# Mutating a minibinder against an NlpC/P60 protein

The target is an NlpC/P60 domain-containing protein from Flavobacteriales, possibly just one domain of it. Its site combines a strand, a neighboring helical surface and the surrounding loops.

Target sequence: MISITSCGVFKKSKKISSRDGVVYYAKTYLGTPYVFGGNTKAGIDCSGLIHNAYRMQGYRVPRTVDELRKKGKRISVDRAKKGDIIFFRTSKKRKLTHAGIVVENKNGIPEFIHASTSKGVIISSIGNSYWERTYAQSRRFIKKNK

Starting minibinder, 73 residues: MSLEEIIKELLKIALKKYKKTPKINGKYFVELEFELKGEKRYALFIFEDNSNYITAEVNVSNLIIEFELPKKQ

Modelled complex:
Amino acid sequence: MISITSCGVFKKSKKISSRDGVVYYAKTYLGTPYVFGGNTKAGIDCSGLIHNAYRMQGYRVPRTVDELRKKGKRISVDRAKKGDIIFFRTSKKRKLTHAGIVVENKNGIPEFIHASTSKGVIISSIGNSYWERTYAQSRRFIKKNK
Amino acid sequence: MSLEEIIKELLKIALKKYKKTPKINGKYFVELEFELKGEKRYALFIFEDNSNYITAEVNVSNLIIEFELPKKQ
């Protein structure tokens, strides 16, 4: 949809789904360095990225991985779709320690955006052996037809 | 006040602030909090400062709105 702008301002608008909106917002953080507890363009952590992206769409989700993993509908990895939250065990204590946002699922292999401790905000794939091995669960927070 | 009217006011604020924010990958980012019908909402403004105009984009919820703003009269 294209809207007519006021005098002196050229304006074009479009509406996107909540799932597209979460991913759109998260992608504006690509390259942002990892900072534990961070929630800004200066530095962000994994659950901070999720929290900020979801709040843009009006969803109030917990700020920590530990609380996030307990909410939403559990979804199998092969059925995960754009906007779903994906969780990993990246420590030996079996605690879910990392999370990201699914950006695409190609033939049951999700790609996800996340704040990596070593590389900052990047897109990674379950097809990578490390992420496949550490995968724990996927959760859906965005209701159907929204 | 309509969402469009709110966005126009927020754009004025964002335009005053964006040069004070870090430039990341050629763009400036200003996120502003506002209230709509008693609920806290957020608007993300993205500016690209070109020689003769400013390309601006705002994301509010499921809306993406693009602007071009002249720099000189």
């Amino acid at each position: 949809m294209i809207s007519i702008t006021s005098c002196g301002v050229f304006k074009k608008s479009k509406k996107i789904s909540s799932r597209d909106g979460v991913v759109y917002y998260a992608k504006t953080y690509l390259g942002t360095p990892y900072v534990f507890g961070g929630n800004t363009k200066a530095g962000i952590d994994c659950s901070g990225l999720i929290h900020n992206a979801y709040r843009m769409q009006g969803y109030r989700v917990p700020r920590t991985v530990d609380e996030l993993r307990k909410k939403g509908k559990r979804i199998s990895v092969d059925r995960a779709k754009k906007g779903d939250i994906i969780f990993f065990r990246t420590s030996k204590k079996r605690k879910l320690t990392h999370a990201g946002i699914v950006v695409e699922n190609k033939n049951g292999i999700p790609e996800f955006i996340h704040a990596s401790t070593s590389k900052g905000v990047i897109i990674s794939s379950i097809g990578n052996s490390y992420w496949e091995r550490t995968y724990a669960q996927s959760r859906r927070f965005i209701k159907k037809n929204k | 006040m309509s969402l469009e009217e709110i966005i126009k006011e927020l754009l004025k604020i964002a335009l005053k602030k964006y040069k004070k924010t870090p430039k990341i990958n050629g763009k400036y980012f200003v996120e502003l909090e506002f209230e709509l019908k008693g609920e806290k909402r957020y608007a993300l403004f993205i500016f690209e400062d070109n020689s003769n105009y400013i390309t601006a984009e705002v994301n509010v919820s499921n809306l993406i709105i693009e602007f071009e703003l002249p720099k000189k009269q």

All structures and binding effects here are computed predictions, not laboratory measurements. Mutations are always in the binder, and target residues are marked as such. Each mutant is made from, and compared with, the parent sequence, meaning the best design so far.

## 1. E57→F, E66→M, L69→A

E57 hydrogen-bonds to target Y24, E66 pairs backbones with target K12, and L69 grazes target V9. What happens when all three change?

Prediction: The modelled interaction gets much weaker, and the parent sequence stays. The mutant cannot be placed reliably. Phenylalanine cannot replace E57's hydrogen bond, which may contribute.

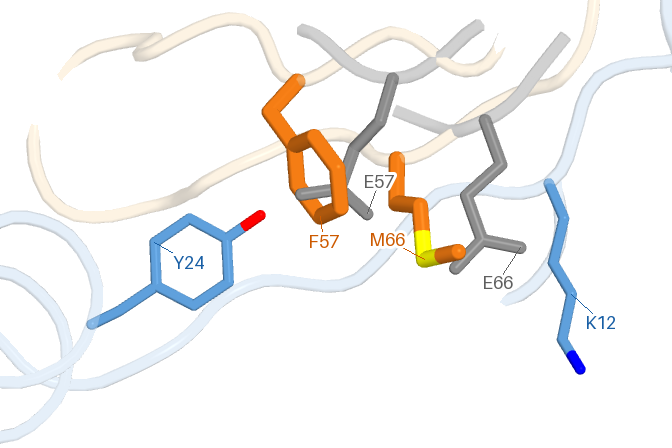
E66→M and E57→F overlaid on the parent pose, with old side chains gray, new ones orange, and target K12 and Y24 blue. Only one of the repeated predictions is pictured each time, with dashes for its possible hydrogen bonds; some don't hold up in repeat predictions, and the text doesn't count them.

## 2. A43→F, N62→M, I64→E

A43 brushes target M56. N62 and I64 pair backbones with target I16 and K14, respectively, and I64 rests against target K14, I16 and Y24. How do their replacements fare?

Prediction: Predicted binding is far weaker, with no dependable arrangement of the complex, so the mutant is dropped. Placing glutamate's charge beside nonpolar side chains is one plausible cost.

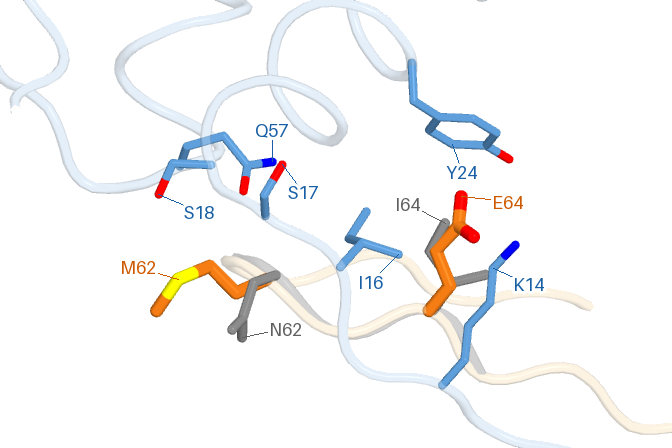
I64→E and N62→M near target K14, I16 and Y24.

## 3. L44→S, S61→H, I65→N

L44 lies against target Y25 and T28, S61's backbone hydrogen-bonds to target Q57, and I65 touches target S13. What do these mutations do?

Prediction: They are predicted to destabilize the complex greatly and are discarded. The resulting geometry is uncertain, so contacts cannot identify the cause.

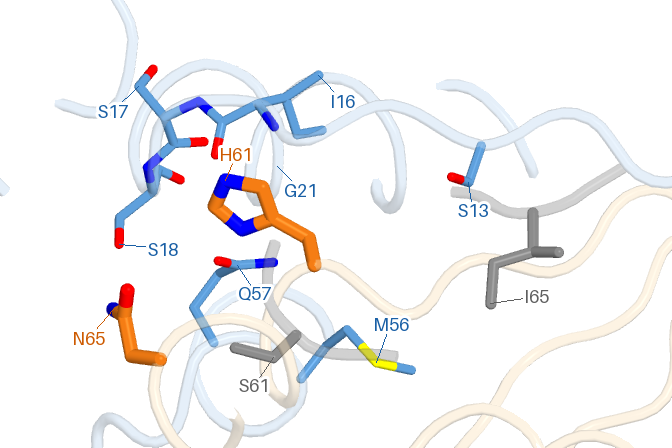
S61→H and I65→N overlaid on the parent pose, near target S13 and Q57.

## 4. I64→L

I64, on the binder's fourth strand, contacts target K14, I16 and Y24. Does its branching matter?

Prediction: Expected binding is about the same, and isoleucine stays. Leucine keeps those contacts and the backbone bond, although binder N59 loses touch with target M56. Either hydrophobic shape apparently fits.

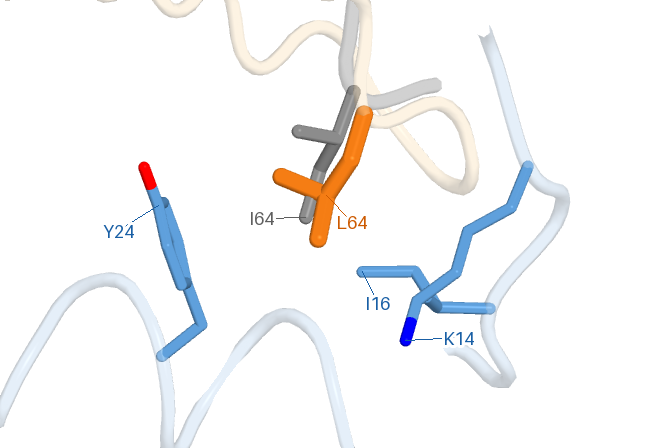
I64→L beside target K14, I16 and Y24.

## 5. K8→F, I64→K, F67→Y

Helix residue K8 grazes target S6, I64 meets target K14, I16 and Y24, and F67 skims target V9 through K11. What follows from changing them together?

Prediction: Predicted binding is weaker, leaving the parent sequence in place. F8 grazes target I4 and Y67 meets target K11, but K64 lacks the contact with target Y24. Charge may suit position 64 poorly, though contacts also change elsewhere.

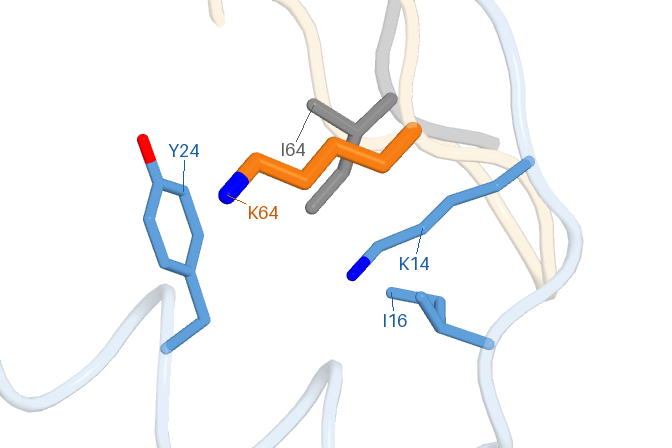
I64→K beside target K14, I16 and Y24.

## 6. F29→Q, N62→L, L63→Y

F29, on the first strand, rests on target T28 and K41. N62 pairs with target I16, and L63 brushes target K14 and K15. How does the complex respond?

Prediction: The modelled interaction gets weaker, and nothing is kept. Q29 hydrogen-bonds to target K41, L62 retains its backbone pairing and reaches target K15, S18 and K146, and Y63 meets target K15. These additions may not repay the lost aromatic packing at position 29.

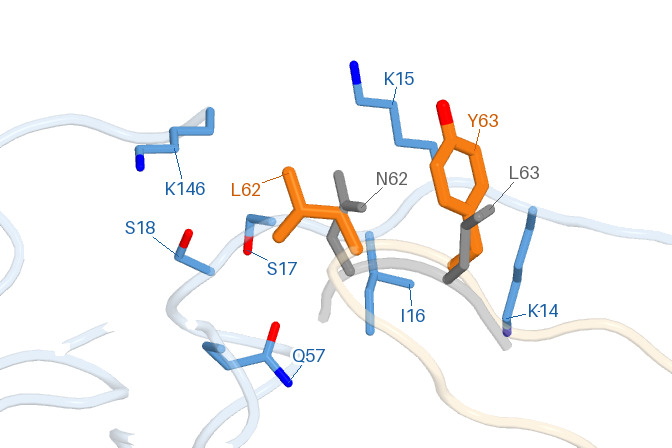
N62→L and L63→Y near target K15, I16, S18 and K146.

## 7. L44→H

L44, on the second strand, sits against target Y25 and T28. What does a polar ring do here?

Prediction: Computed binding is essentially unchanged, so leucine remains. Histidine still touches target Y25 and now hydrogen-bonds to target T28, possibly an even trade for nonpolar contact.

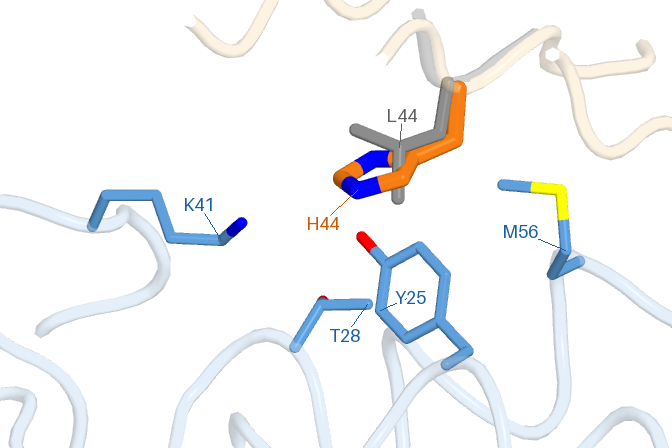
L44→H beside target Y25 and T28.

## 8. S61→R

Loop residue S61 hydrogen-bonds through its backbone to target Q57. What is the effect of a long, positive side chain?

Prediction: Predicted binding is stronger, and this mutant becomes the parent sequence. R61 keeps that bond, lies against target Q57 and adds a backbone-to-backbone bond with target M56. Its longer side chain probably helps seat the loop.

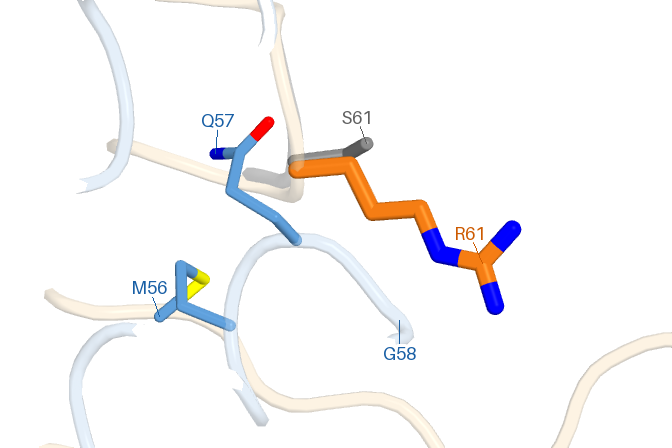
S61→R near target M56, Q57 and G58.

## 9. K8→M, N62→S, F67→H

K8 now grazes target I4, N62 hydrogen-bonds to target I16, and F67 leans on target K11. Where does this combination lead?

Prediction: It is predicted to destabilize the complex substantially and is set aside. M8 meets target F10, H67 hydrogen-bonds to the backbone of target V9 and F10, and S62 keeps its links while adding one to target Q57. The binder shifts, so these contacts may come with a poorer overall fit.

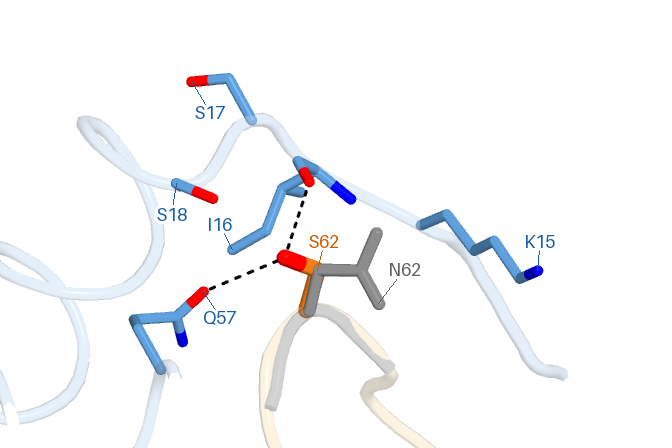
N62→S near target I16, S18 and Q57.

## 10. E57→I

E57, on the third strand, hydrogen-bonds to target Y24. What if this position alone turns nonpolar?

Prediction: The modelled interaction gets much weaker, and glutamate is retained. Isoleucine touches target Y24 and M56, but the hydrogen bond disappears, as does binder R61's backbone bond to target M56. The tyrosine hydroxyl likely needs a polar partner, consistent with mutant 1.

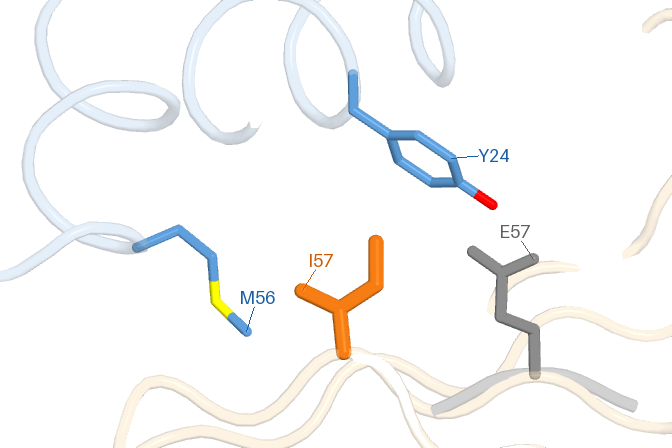
E57→I near target Y24 and M56, with the old binder overlaid on the new pose.

## 11. E31→L, A43→L, E66→Q

E31 hydrogen-bonds to target Y25 and forms a salt bridge with target R55. A43 brushes target M56, and E66 pairs backbones with target K12. What comes of these substitutions?

Prediction: Expected binding is far weaker, so the parent sequence stands. No trustworthy placement emerges. Leucine cannot make E31's polar interactions, a likely cost that is not tested alone.

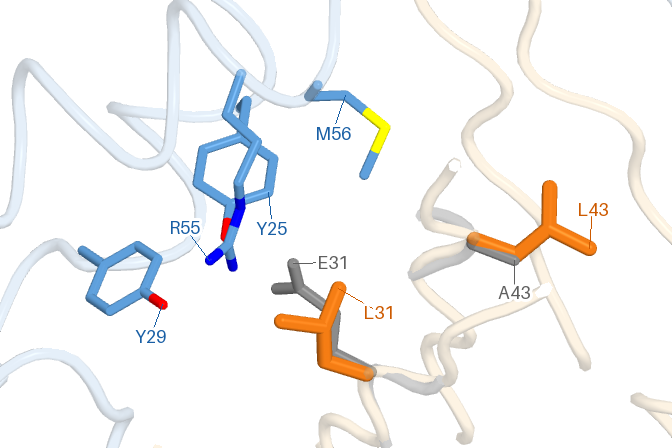
E31→L and A43→L overlaid on the parent pose, near target Y25, R55 and M56.

## 12. N59→L, F67→Y, E68→K

N59 touches target Y24 and M56, F67 touches target K11, and E68 pairs backbones with target F10. How does this mutant compare?

Prediction: The mutations are predicted to stabilize the complex, and all enter the parent sequence. Those contacts persist, while L59 adds target Y25 and K68 settles against target F10. Binder N62 gains hydrogen bonds to target S18 and Q57. Leucine plausibly suits the tyrosine and methionine patch, but no single mutation can be credited.

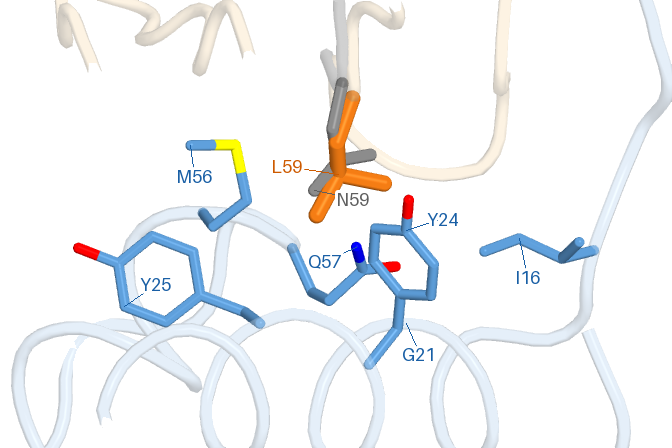
N59→L beside target Y24, Y25 and M56.

## 13. K20→S

Helix residue K20 makes no lasting target contact. Does shortening it matter?

Prediction: Modelled binding holds roughly level, and lysine stays. Serine also makes no persistent contact, which probably explains the result.

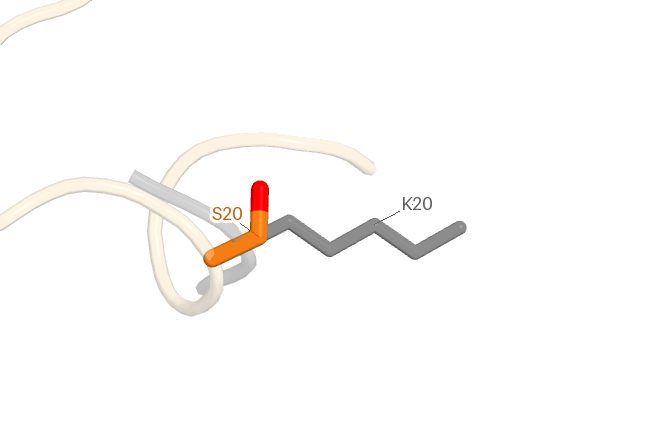
K20→S, with no target residue close enough to show.

## 14. Y42→K, R61→K, Y67→F

Y42 covers target R55 and M56, R61 engages target M56 and Q57, and Y67 touches target K11. What results from these swaps?

Prediction: Predicted binding is much weaker, and the mutant is rejected. F67 keeps its contact, but K61 lacks the backbone bond to target M56. K42 sits near target R55, whose salt bridge with binder E31 disappears. Repulsion between the positive charges may contribute.

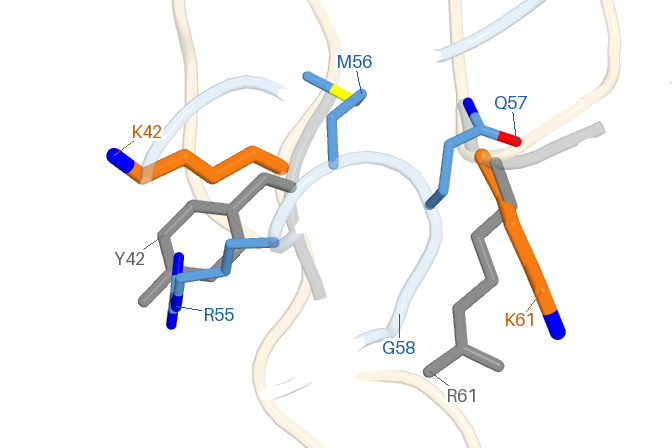
R61→K and Y42→K near target R55, M56 and Q57.

## 15. P22→E, I24→F, V60→T

Loop residue P22 has no lasting contact, nearby I24 touches target K41, and V60 grazes target M56. What happens when they are replaced?

Prediction: The modelled interaction gets stronger, giving a new parent sequence. F24 spreads across target Y29, T32 and K41, while E22 remains unengaged. T60's backbone bonds to target Q57 as R61 loses its backbone bonds. The broader ring may help, though its effect is not isolated.

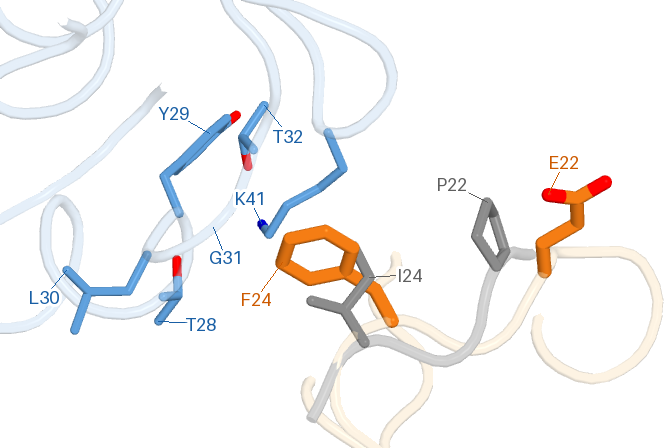
I24→F and P22→E with target Y29, T32 and K41.

## 16. L59→W, N62→Q, K68→F

L59 meets target Y24, Y25 and M56, N62 hydrogen-bonds to target I16, S18 and Q57, and K68 pairs with target F10. What do larger side chains do?

Prediction: Computed binding is far weaker, so the parent sequence is kept. W59 adds target G21 and F68 preserves its position's contacts, but Q62's only remaining hydrogen bond is the backbone pairing with target I16. Binder I64 also loses target Y24. Crowding and a disrupted polar network are plausible causes.

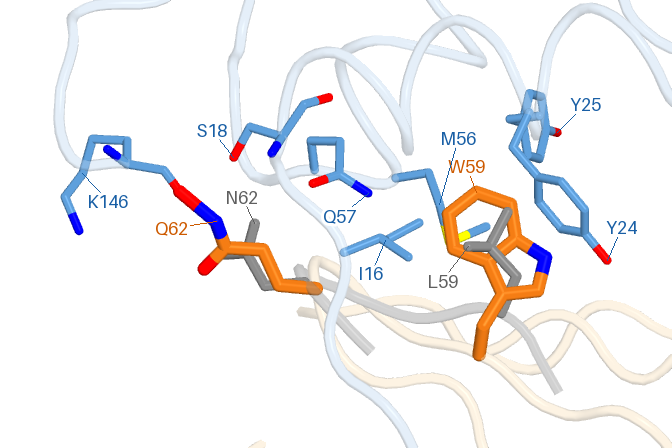
N62→Q and L59→W near target I16, S18, Y24 and Q57.

## What does this target want from a binder?

The best design is mutant 15, carrying P22→E, I24→F, N59→L, V60→T, S61→R, F67→Y and E68→K. Its predicted binding is much stronger than the starting design's, and its interface is modelled with confidence.

Final sequence: MSLEEIIKELLKIALKKYKKTEKFNGKYFVELEFELKGEKRYALFIFEDNSNYITAEVLTRNLIIEYKLPKKQ

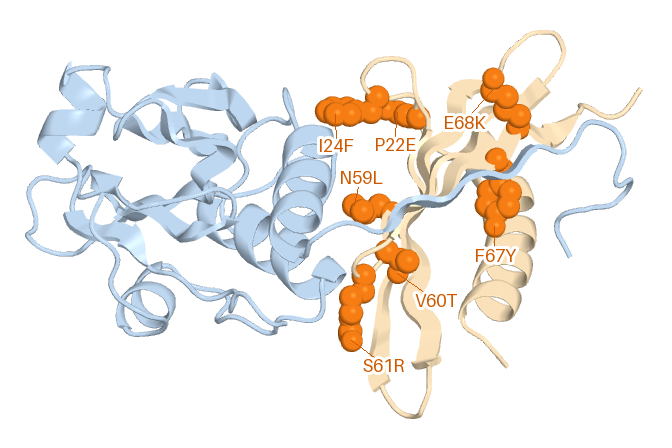
The whole final complex, with the target pale blue, the binder pale orange and side chains that differ from the start as orange spheres.

The predictions favor a binder edge whose residues 62, 64, 66 and 68 pair backbones with target I16, K14, K12 and F10. Beside it, they favor medium-sized hydrophobic side chains at 59 and 64, aromatic rings at 24, 29 and 42, and arginine at 61, while 44 accepts leucine or histidine. The preferred polar partners are E57 for target Y24, E31 for target Y25 and R55, and N62 for target I16, S18 and Q57.

They disfavor nonpolar residues at 31 or 57, charge at 64, lysine beside target R55, and replacing N62. The evidence is clearest for E57 and R61, where single mutations change predicted binding; most other preferences are inferred from combined mutations.